A Designed Binder for a Bacterial Antibiotic Biosynthesis Monooxygenase

Start with a tryptophan. It sits on a helix of our target, a bacterial antibiotic biosynthesis monooxygenase, with an arginine next door and a loop and a few aliphatic side chains nearby. Facing this site is a minibinder of 94 residues. Every structure here is computed, and so is every verdict on whether binding rises, falls or holds; nothing is measured.

The target sequence: MTAIKDIAKYIRKNPDTEEARIMQSLCESLEQGRAFDLGSIYNMKDKAYNLSIAFIDEWRFDRHVKSRRLGKYLAEKPEDNAAS

The starting binder: SEELLREIEEEVERIIREELRGEKLKQLRVKAVLEGGWIEVAILVIVEKNGRLLLLINRLGLPANSEDYEEEKRRIFEHVRSAARDVVEEILRQ

Here is the predicted structure of the unmutated complex.
Amino acid sequence: MTAIKDIAKYIRKNPDTEEARIMQSLCESLEQGRAFDLGSIYNMKDKAYNLSIAFIDEWRFDRHVKSRRLGKYLAEKPEDNAAS
Amino acid sequence: SEELLREIEEEVERIIREELRGEKLKQLRVKAVLEGGWIEVAILVIVEKNGRLLLLINRLGLPANSEDYEEEKRRIFEHVRSAARDVVEEILRQ
């Protein structure tokens, strides 16, 4: 959960950057179950790279991250949908 | 029910390794957990294809009802096999 909020914050704070575009593509691909080219994160600055790796790691097998339940909470709760 | 979770992981891994036999499979991880009456399954695949390193993660949640265990087990395996084949099809489409 923490990593998805951190990557979303980075994307919002760095709009129209190549890094934000790649990170958004990563999130979309993983949500849709589509293949993502890992080479695209290869040249990102350390902060963006580390956030992308942390997001992948949290998304893949964290037993505290349950896709169906988390998707319900993110969709139902207006946690950050108002302005951020 | 740890035996069921292990069977799920093994079946998904078997399908993916067999169907992606011709691909450069760099990593395959399957994890199944039972929590709050739900079986959560996560599938991670990394494949090298056409000079690219491709990441694919598929996740699904299945209700685990204890009323009719054998029939529920059959439904669970039908869904997890379908999820494994979705992973295969996405990789082959690349």

That tryptophan is the target's Trp59. The binder's third strand runs past it and pairs with the target's backbone, binder Leu53 with target Leu38 and binder Leu55 with target Phe36. The first two strands face the region around target Arg60 and Phe61, and the second helix reaches target Arg34 and Ala35. Each round makes its replacements on the best design so far.

Round one is L44F+R59H, and predicted target engagement improves. On the binder's second strand, Phe44 lies against target Arg60 as leucine did, now offering a flat ring of the kind arginine often stacks on. On the third strand, His59 keeps the arginine's hydrogen bond and packing with target Trp59, though it lets go of Val65. Either replacement could be responsible, and both go forward.

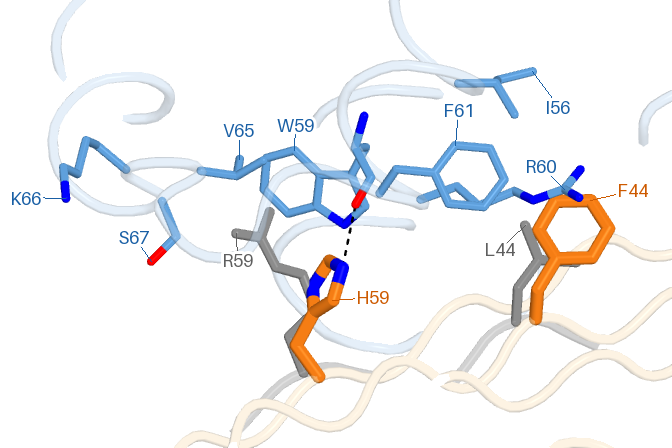
R59H and L44F near target Trp59, Arg60 and Val65, with old side chains gray, new ones orange and target residues blue. In every panel, a dashed line is a polar contact in that particular model; some don't hold up in repeat predictions, and the text doesn't count them.

Against the best design so far, I46W+Q94M likely loses on binding, and by a lot. Trp46, on the second strand, still touches target Leu38, and Met94, at the binder's tail, still touches target Ala35. But binder Leu55 loses contact with target Leu30, so perhaps the bulky indole props the surfaces apart.

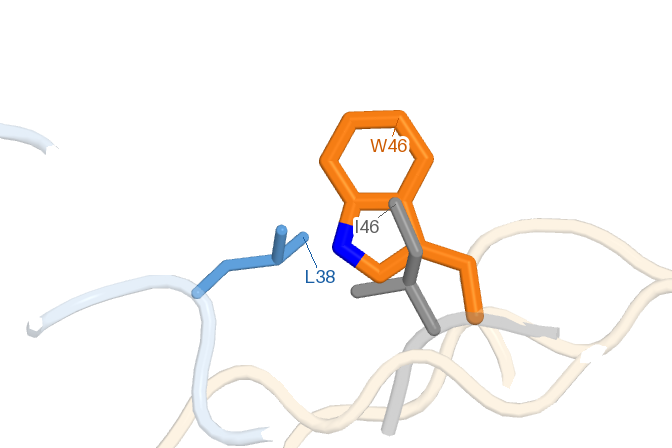
I46W beside target Leu38.

The L54F+H59L variant is predicted to bind much worse, so we drop it. Both sites are on the third strand. Phe54 adds target Ala35 to its contact with Asp37, while binder Arg52 slips off Asp37. Leu59 still rests on target Trp59, but its hydrocarbon side chain cannot hydrogen-bond, and the link to that backbone disappears. This is a plausible part of the cost.

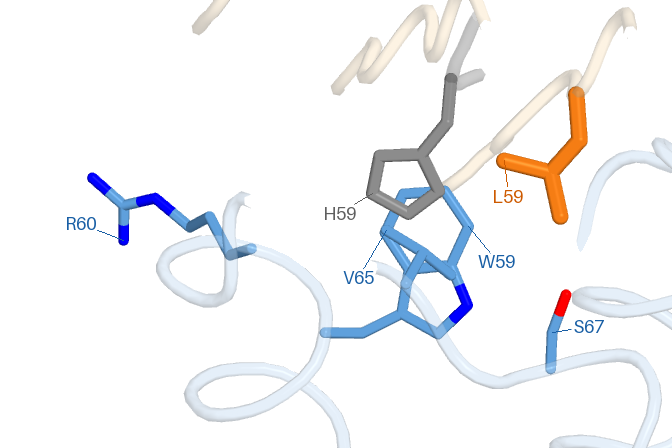
H59L with target Trp59, Arg60 and Val65.

For L55Q+H59Y, the computed call is far worse. The complex has no reliable arrangement, so we can reason only from the old contacts. Binder Leu55 sat among target Leu30, Leu38 and Ile56, a greasy pocket that probably suits a polar amide poorly. Tyrosine also needs more room than histidine beside target Trp59.

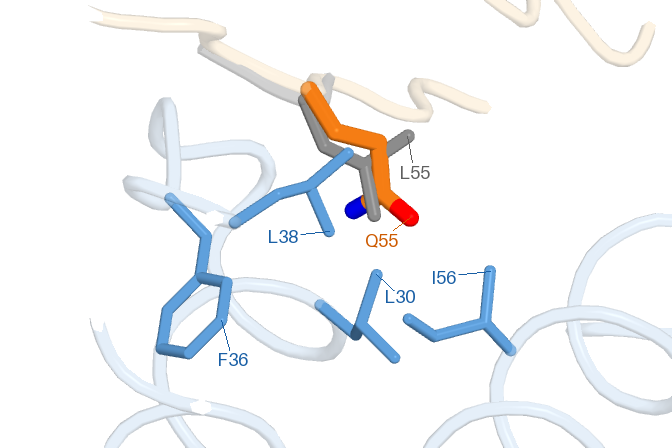
L55Q with target Leu30, Phe36, Leu38 and Ile56.

With A42G+L55Y, the complex is expected to be much weaker, and again the binder cannot be placed with confidence. Its Ala42 only grazed target Arg60, but glycine tends to loosen a strand. Tyrosine at 55 may be too large and polar for the leucine's pocket.

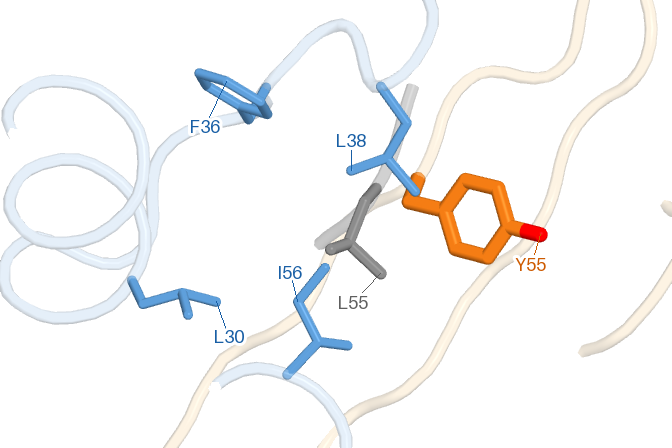
L55Y with target Leu30, Phe36, Leu38 and Ile56.

Next comes F44M+R93M, whose predicted engagement is comparable to the best design so far. Met44 takes over the contact with target Arg60, suggesting that a ring is optional there. On the binder's second helix, Met93 removes a positive charge near target Arg34 but makes no lasting contact itself. We keep neither.

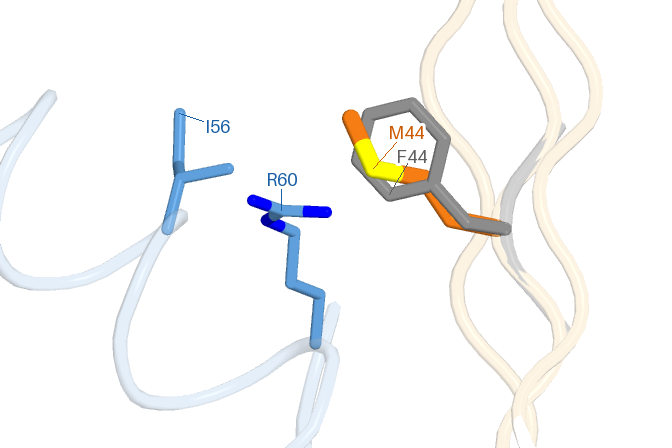
F44M beside target Ile56 and Arg60.

E35D+L56K likely loses heavily on binding. On the binder's first strand, Asp35 preserves the glutamate's salt bridge to target Arg63, and binder Val33 now touches that arginine too. On the third strand, Leu56 covered target Gly33 and Arg34; Lys56 hydrogen-bonds to the Gly33 backbone but leaves Arg34. Trading nonpolar cover for a positive charge near an arginine looks like the likelier problem.

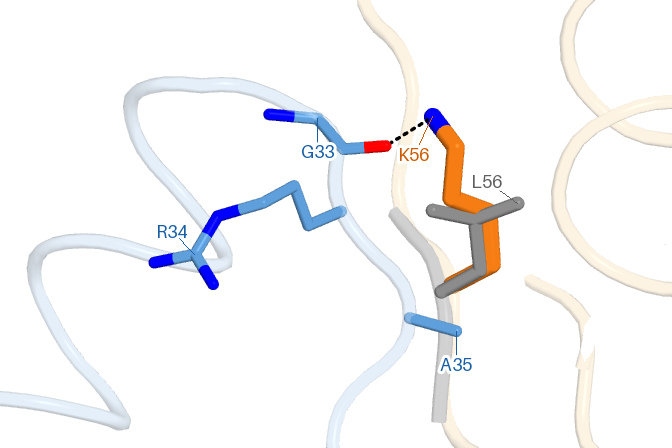
L56K with target Gly33, Arg34 and Ala35.

The R29E+E40Y variant is predicted to bind better, and we keep it. Arg29, on the binder's first strand, held a like charge close to target Arg60, and glutamate turns that repulsion into a salt bridge. On the second strand, Glu40 lay against target Arg63, whereas Tyr40 has no consistent partner in this model. The charge reversal is the natural explanation, though it is not tested alone.

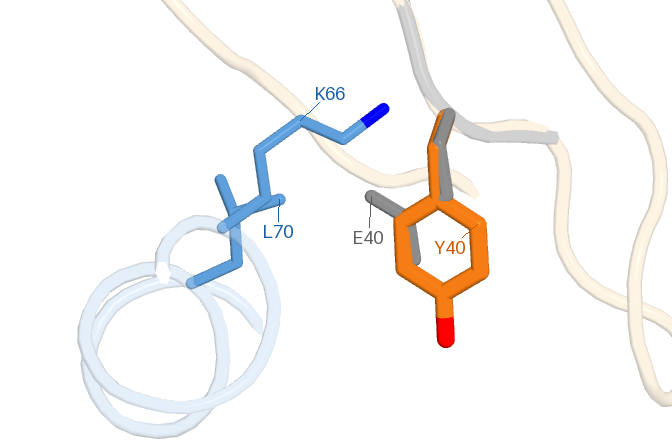
E40Y near target Lys66 and Leu70, with the old binder laid onto the new pose.

For L55M+R75H, the prediction is no real difference. Met55 keeps the backbone pairing and the contacts with target Leu30, Leu38 and Ile56, and also packs against Phe36. A flexible, nonpolar chain seems an acceptable substitute here. Position 75, on the binder's second helix, has no regular contact before or after. The best design so far stands.

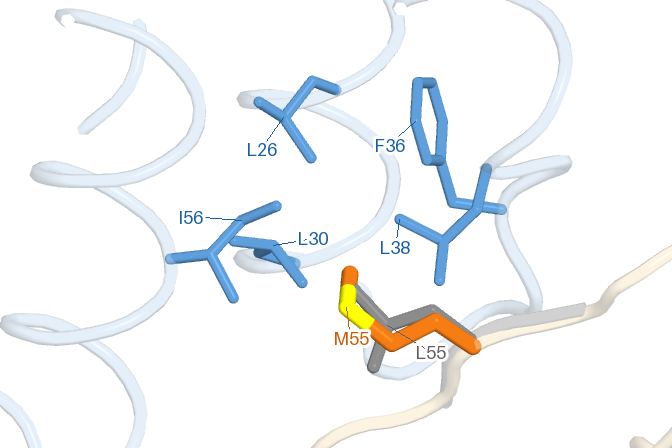
L55M among target Leu26, Leu30, Phe36, Leu38 and Ile56.

The complex with Q27K+L55E is modelled as far less tight. Glu55 holds the backbone pairing and still touches target Leu38, but loses Leu30 and Ile56, as you might expect of a carboxylate among hydrocarbons. On the first strand, Gln27 had no stable contact, and Lys27 brings a positive charge close to target Arg60. Both may contribute.

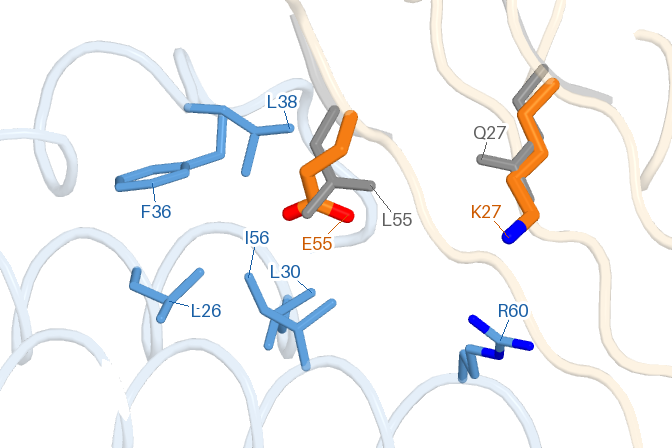
L55E and Q27K with target Leu30, Leu38, Ile56 and Arg60.

With L55R+L60F, predicted engagement falls sharply, and no trustworthy pose emerges. Binder Leu60, on the third strand, had no persistent contact with the target. Suspicion therefore falls more on Arg55, which would bring a long, charged side chain to the nonpolar pocket.

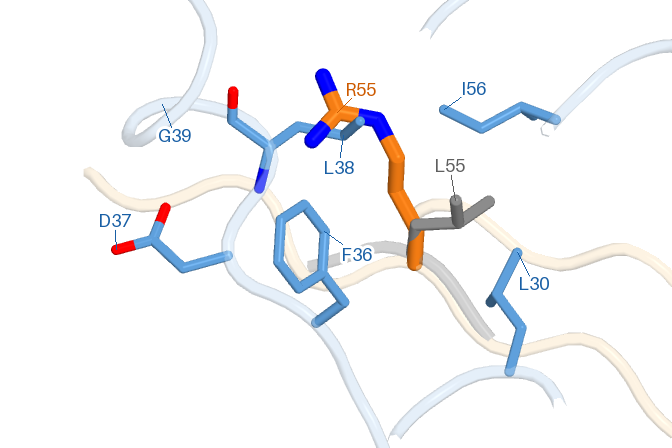
L55R near target Leu30, Phe36, Leu38 and Ile56, with the variant laid onto the earlier design's pose.

Against the best design so far, R52Y+H59Y likely loses by a wide margin, with the binder's placement uncertain. Its Arg52, on the third strand, lay against target Asp37, and tyrosine gives up that complementary charge. Its His59 hydrogen-bonded to target Trp59 and also touched Lys66. Tyrosine at 59 has now appeared in two poor variants, hinting at a bad fit, though each had a second replacement.

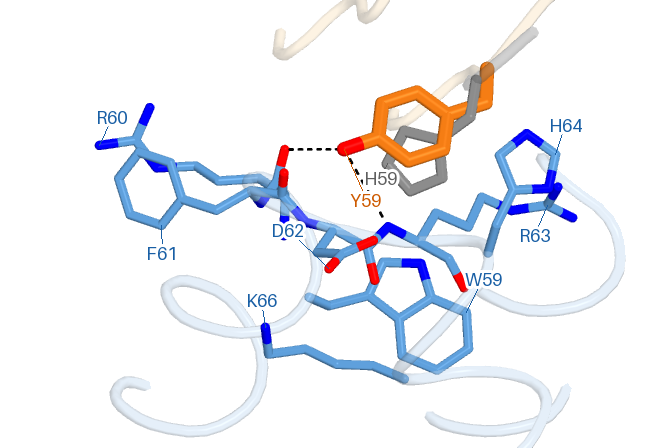
H59Y with target Trp59, Arg60, His64 and Lys66.

The E35Y+L55Y variant is another to drop, with much weaker predicted binding and no dependable model of the complex. Tyr35 removes the charge behind the binder's salt bridge to target Arg63, and Tyr55 again asks the leucine's pocket to take a large ring. We cannot separate the two costs.

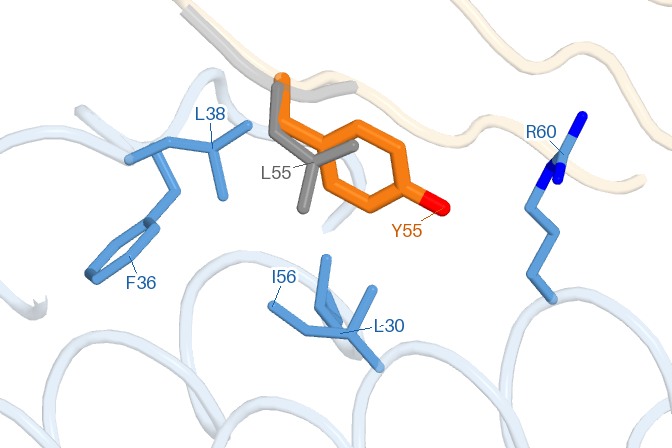
L55Y with target Leu30, Phe36, Leu38, Ile56 and Arg60.

For E35R+E90D, the computed call is worse, though less drastically. Binder Arg35 puts a like charge where the salt bridge to target Arg63 was, which probably hurts. On the second helix, the shorter Asp90 keeps its contact with target Arg34 and its hydrogen bond to the Ala35 backbone, but no longer packs on Ala35. Binder Leu55 also loses target Leu30.

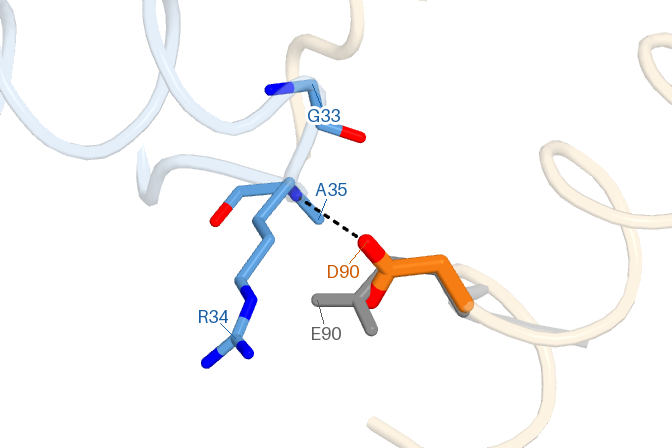
E90D with target Gly33, Arg34 and Ala35.

The complex with V33A+A42T is predicted to be tighter, and both replacements carry forward. On the first strand, Ala33 sits against target Arg63, where valine had no steady contact, and binder His59 regains target Val65. Thr42 just brushes target Arg60, as alanine did. The smaller residue at 33 may allow a closer approach, and threonine generally suits strands, but the contacts do not settle the cause.

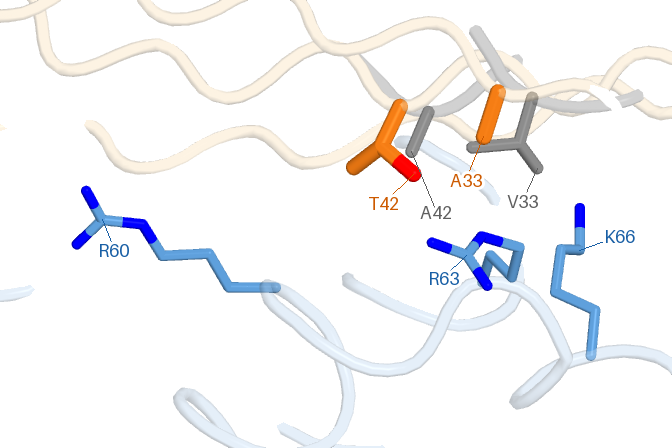
V33A and A42T with target Arg60, Arg63 and Lys66.

With F44M+I57K, modelled engagement is greatly reduced. Binder Ile57, on the third strand, packed against target Leu30, Trp59 and Arg60. Lys57 gains a hydrogen bond to the Trp59 backbone but abandons Leu30. The binder shifts, picking up target Phe61 and Asp37 while its Ala33, Glu35 and Tyr40 lose contacts with target Arg63 and His64. Met44 still touches Arg60 and was tolerated earlier, so the lysine is the main suspect.

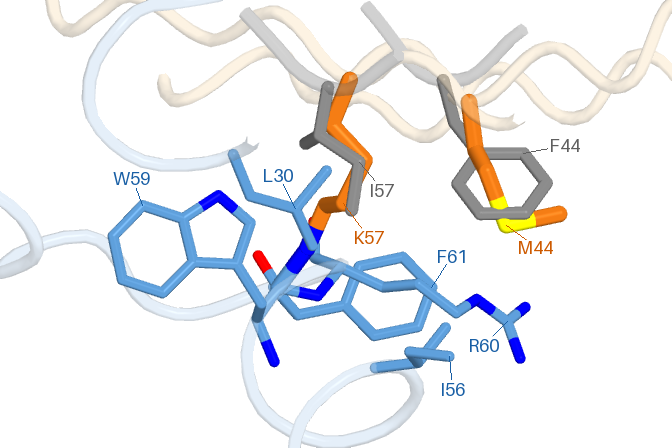
I57K and F44M with target Leu30, Ile56, Trp59, Arg60 and Phe61.

E35D+F44Y likely ties on binding, so the best design so far stays. Although the pose moves, binder Asp35 keeps both the salt bridge to target Arg63 and a hydrogen bond to His64, and Tyr44 stays on target Arg60. Seeing aspartate tolerated here strengthens our earlier suspicion of L56K.

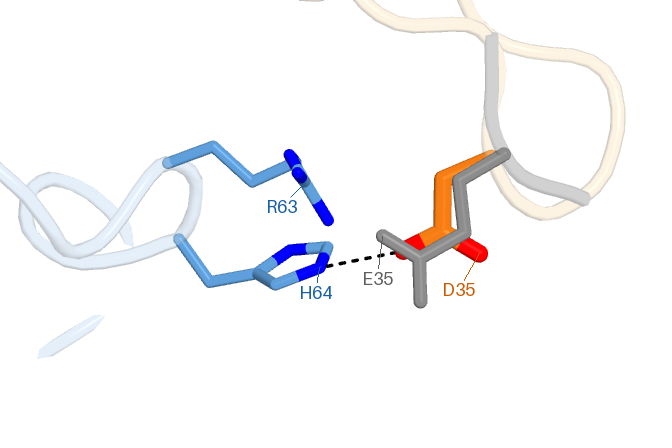
E35D with target Arg63 and His64.

The F44D+L55K variant is predicted to bind far worse, with no convincing pose, and is dropped. Binder Leu55 was packing on target Leu38 and Ile56, unpromising neighbours for lysine. Aspartate at 44 might seem a match for target Arg60, but it removes the broad surface that lay against it. Either could be at fault.

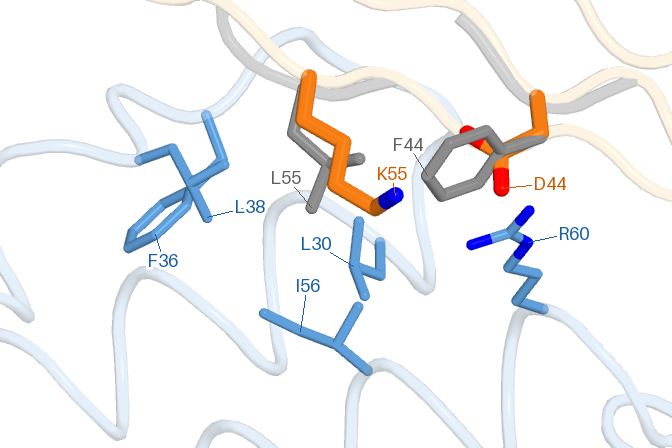
L55K and F44D near target Leu30, Leu38, Ile56 and Arg60, with the variant laid onto the earlier design's pose.

The best design overall, then, carries R29E+V33A+E40Y+A42T+L44F+R59H. It is predicted to bind far better than the start, with a confidently modelled interface in which its Tyr40 now lies against target Arg63 and His64.

Its sequence: SEELLREIEEEVERIIREELRGEKLKQLEVKAALEGGWIYVTIFVIVEKNGRLLLLINHLGLPANSEDYEEEKRRIFEHVRSAARDVVEEILRQ

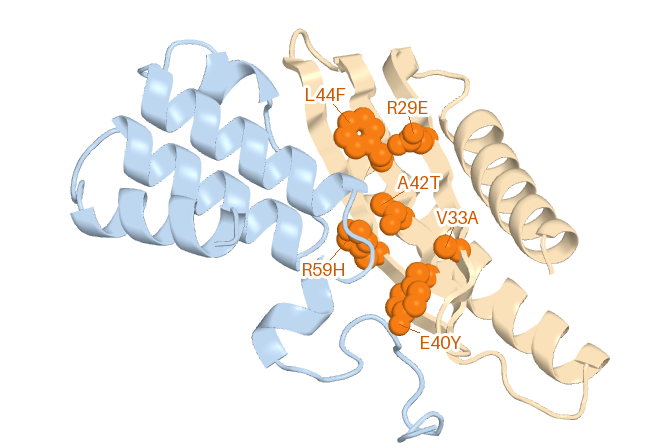
The final complex, with the target pale blue, the binder pale orange and side chains that differ from the start as orange spheres.

So what does this target want? The predictions favor a binder strand that pairs with the target's backbone through positions 53 and 55, and carries nonpolar side chains at 55, 56 and 57. They favor leucine or methionine at 55 against target Leu38 and Ile56, leucine at 56 over Arg34 and Ala35, and isoleucine at 57 against Leu30, Trp59 and Arg60. At binder position 59 they favor histidine, which both packs on target Trp59 and hydrogen-bonds to its backbone.

Around that core, they favor complementary charge: binder Glu29 for target Arg60, glutamate or aspartate at binder 35 for target Arg63, and binder Arg52 for target Asp37. Binder Glu90 holds its place against the target's loop. Phenylalanine, methionine and tyrosine all seem acceptable at binder 44, and the best design has small residues at 33 and 42.

Remembering that every replacement was tested in a pair, the predictions argue against polar, charged or bulky aromatic residues at binder 55, lysine at 56 or 57, leucine or tyrosine at 59, tryptophan at 46, and new positive charges facing the target's arginines.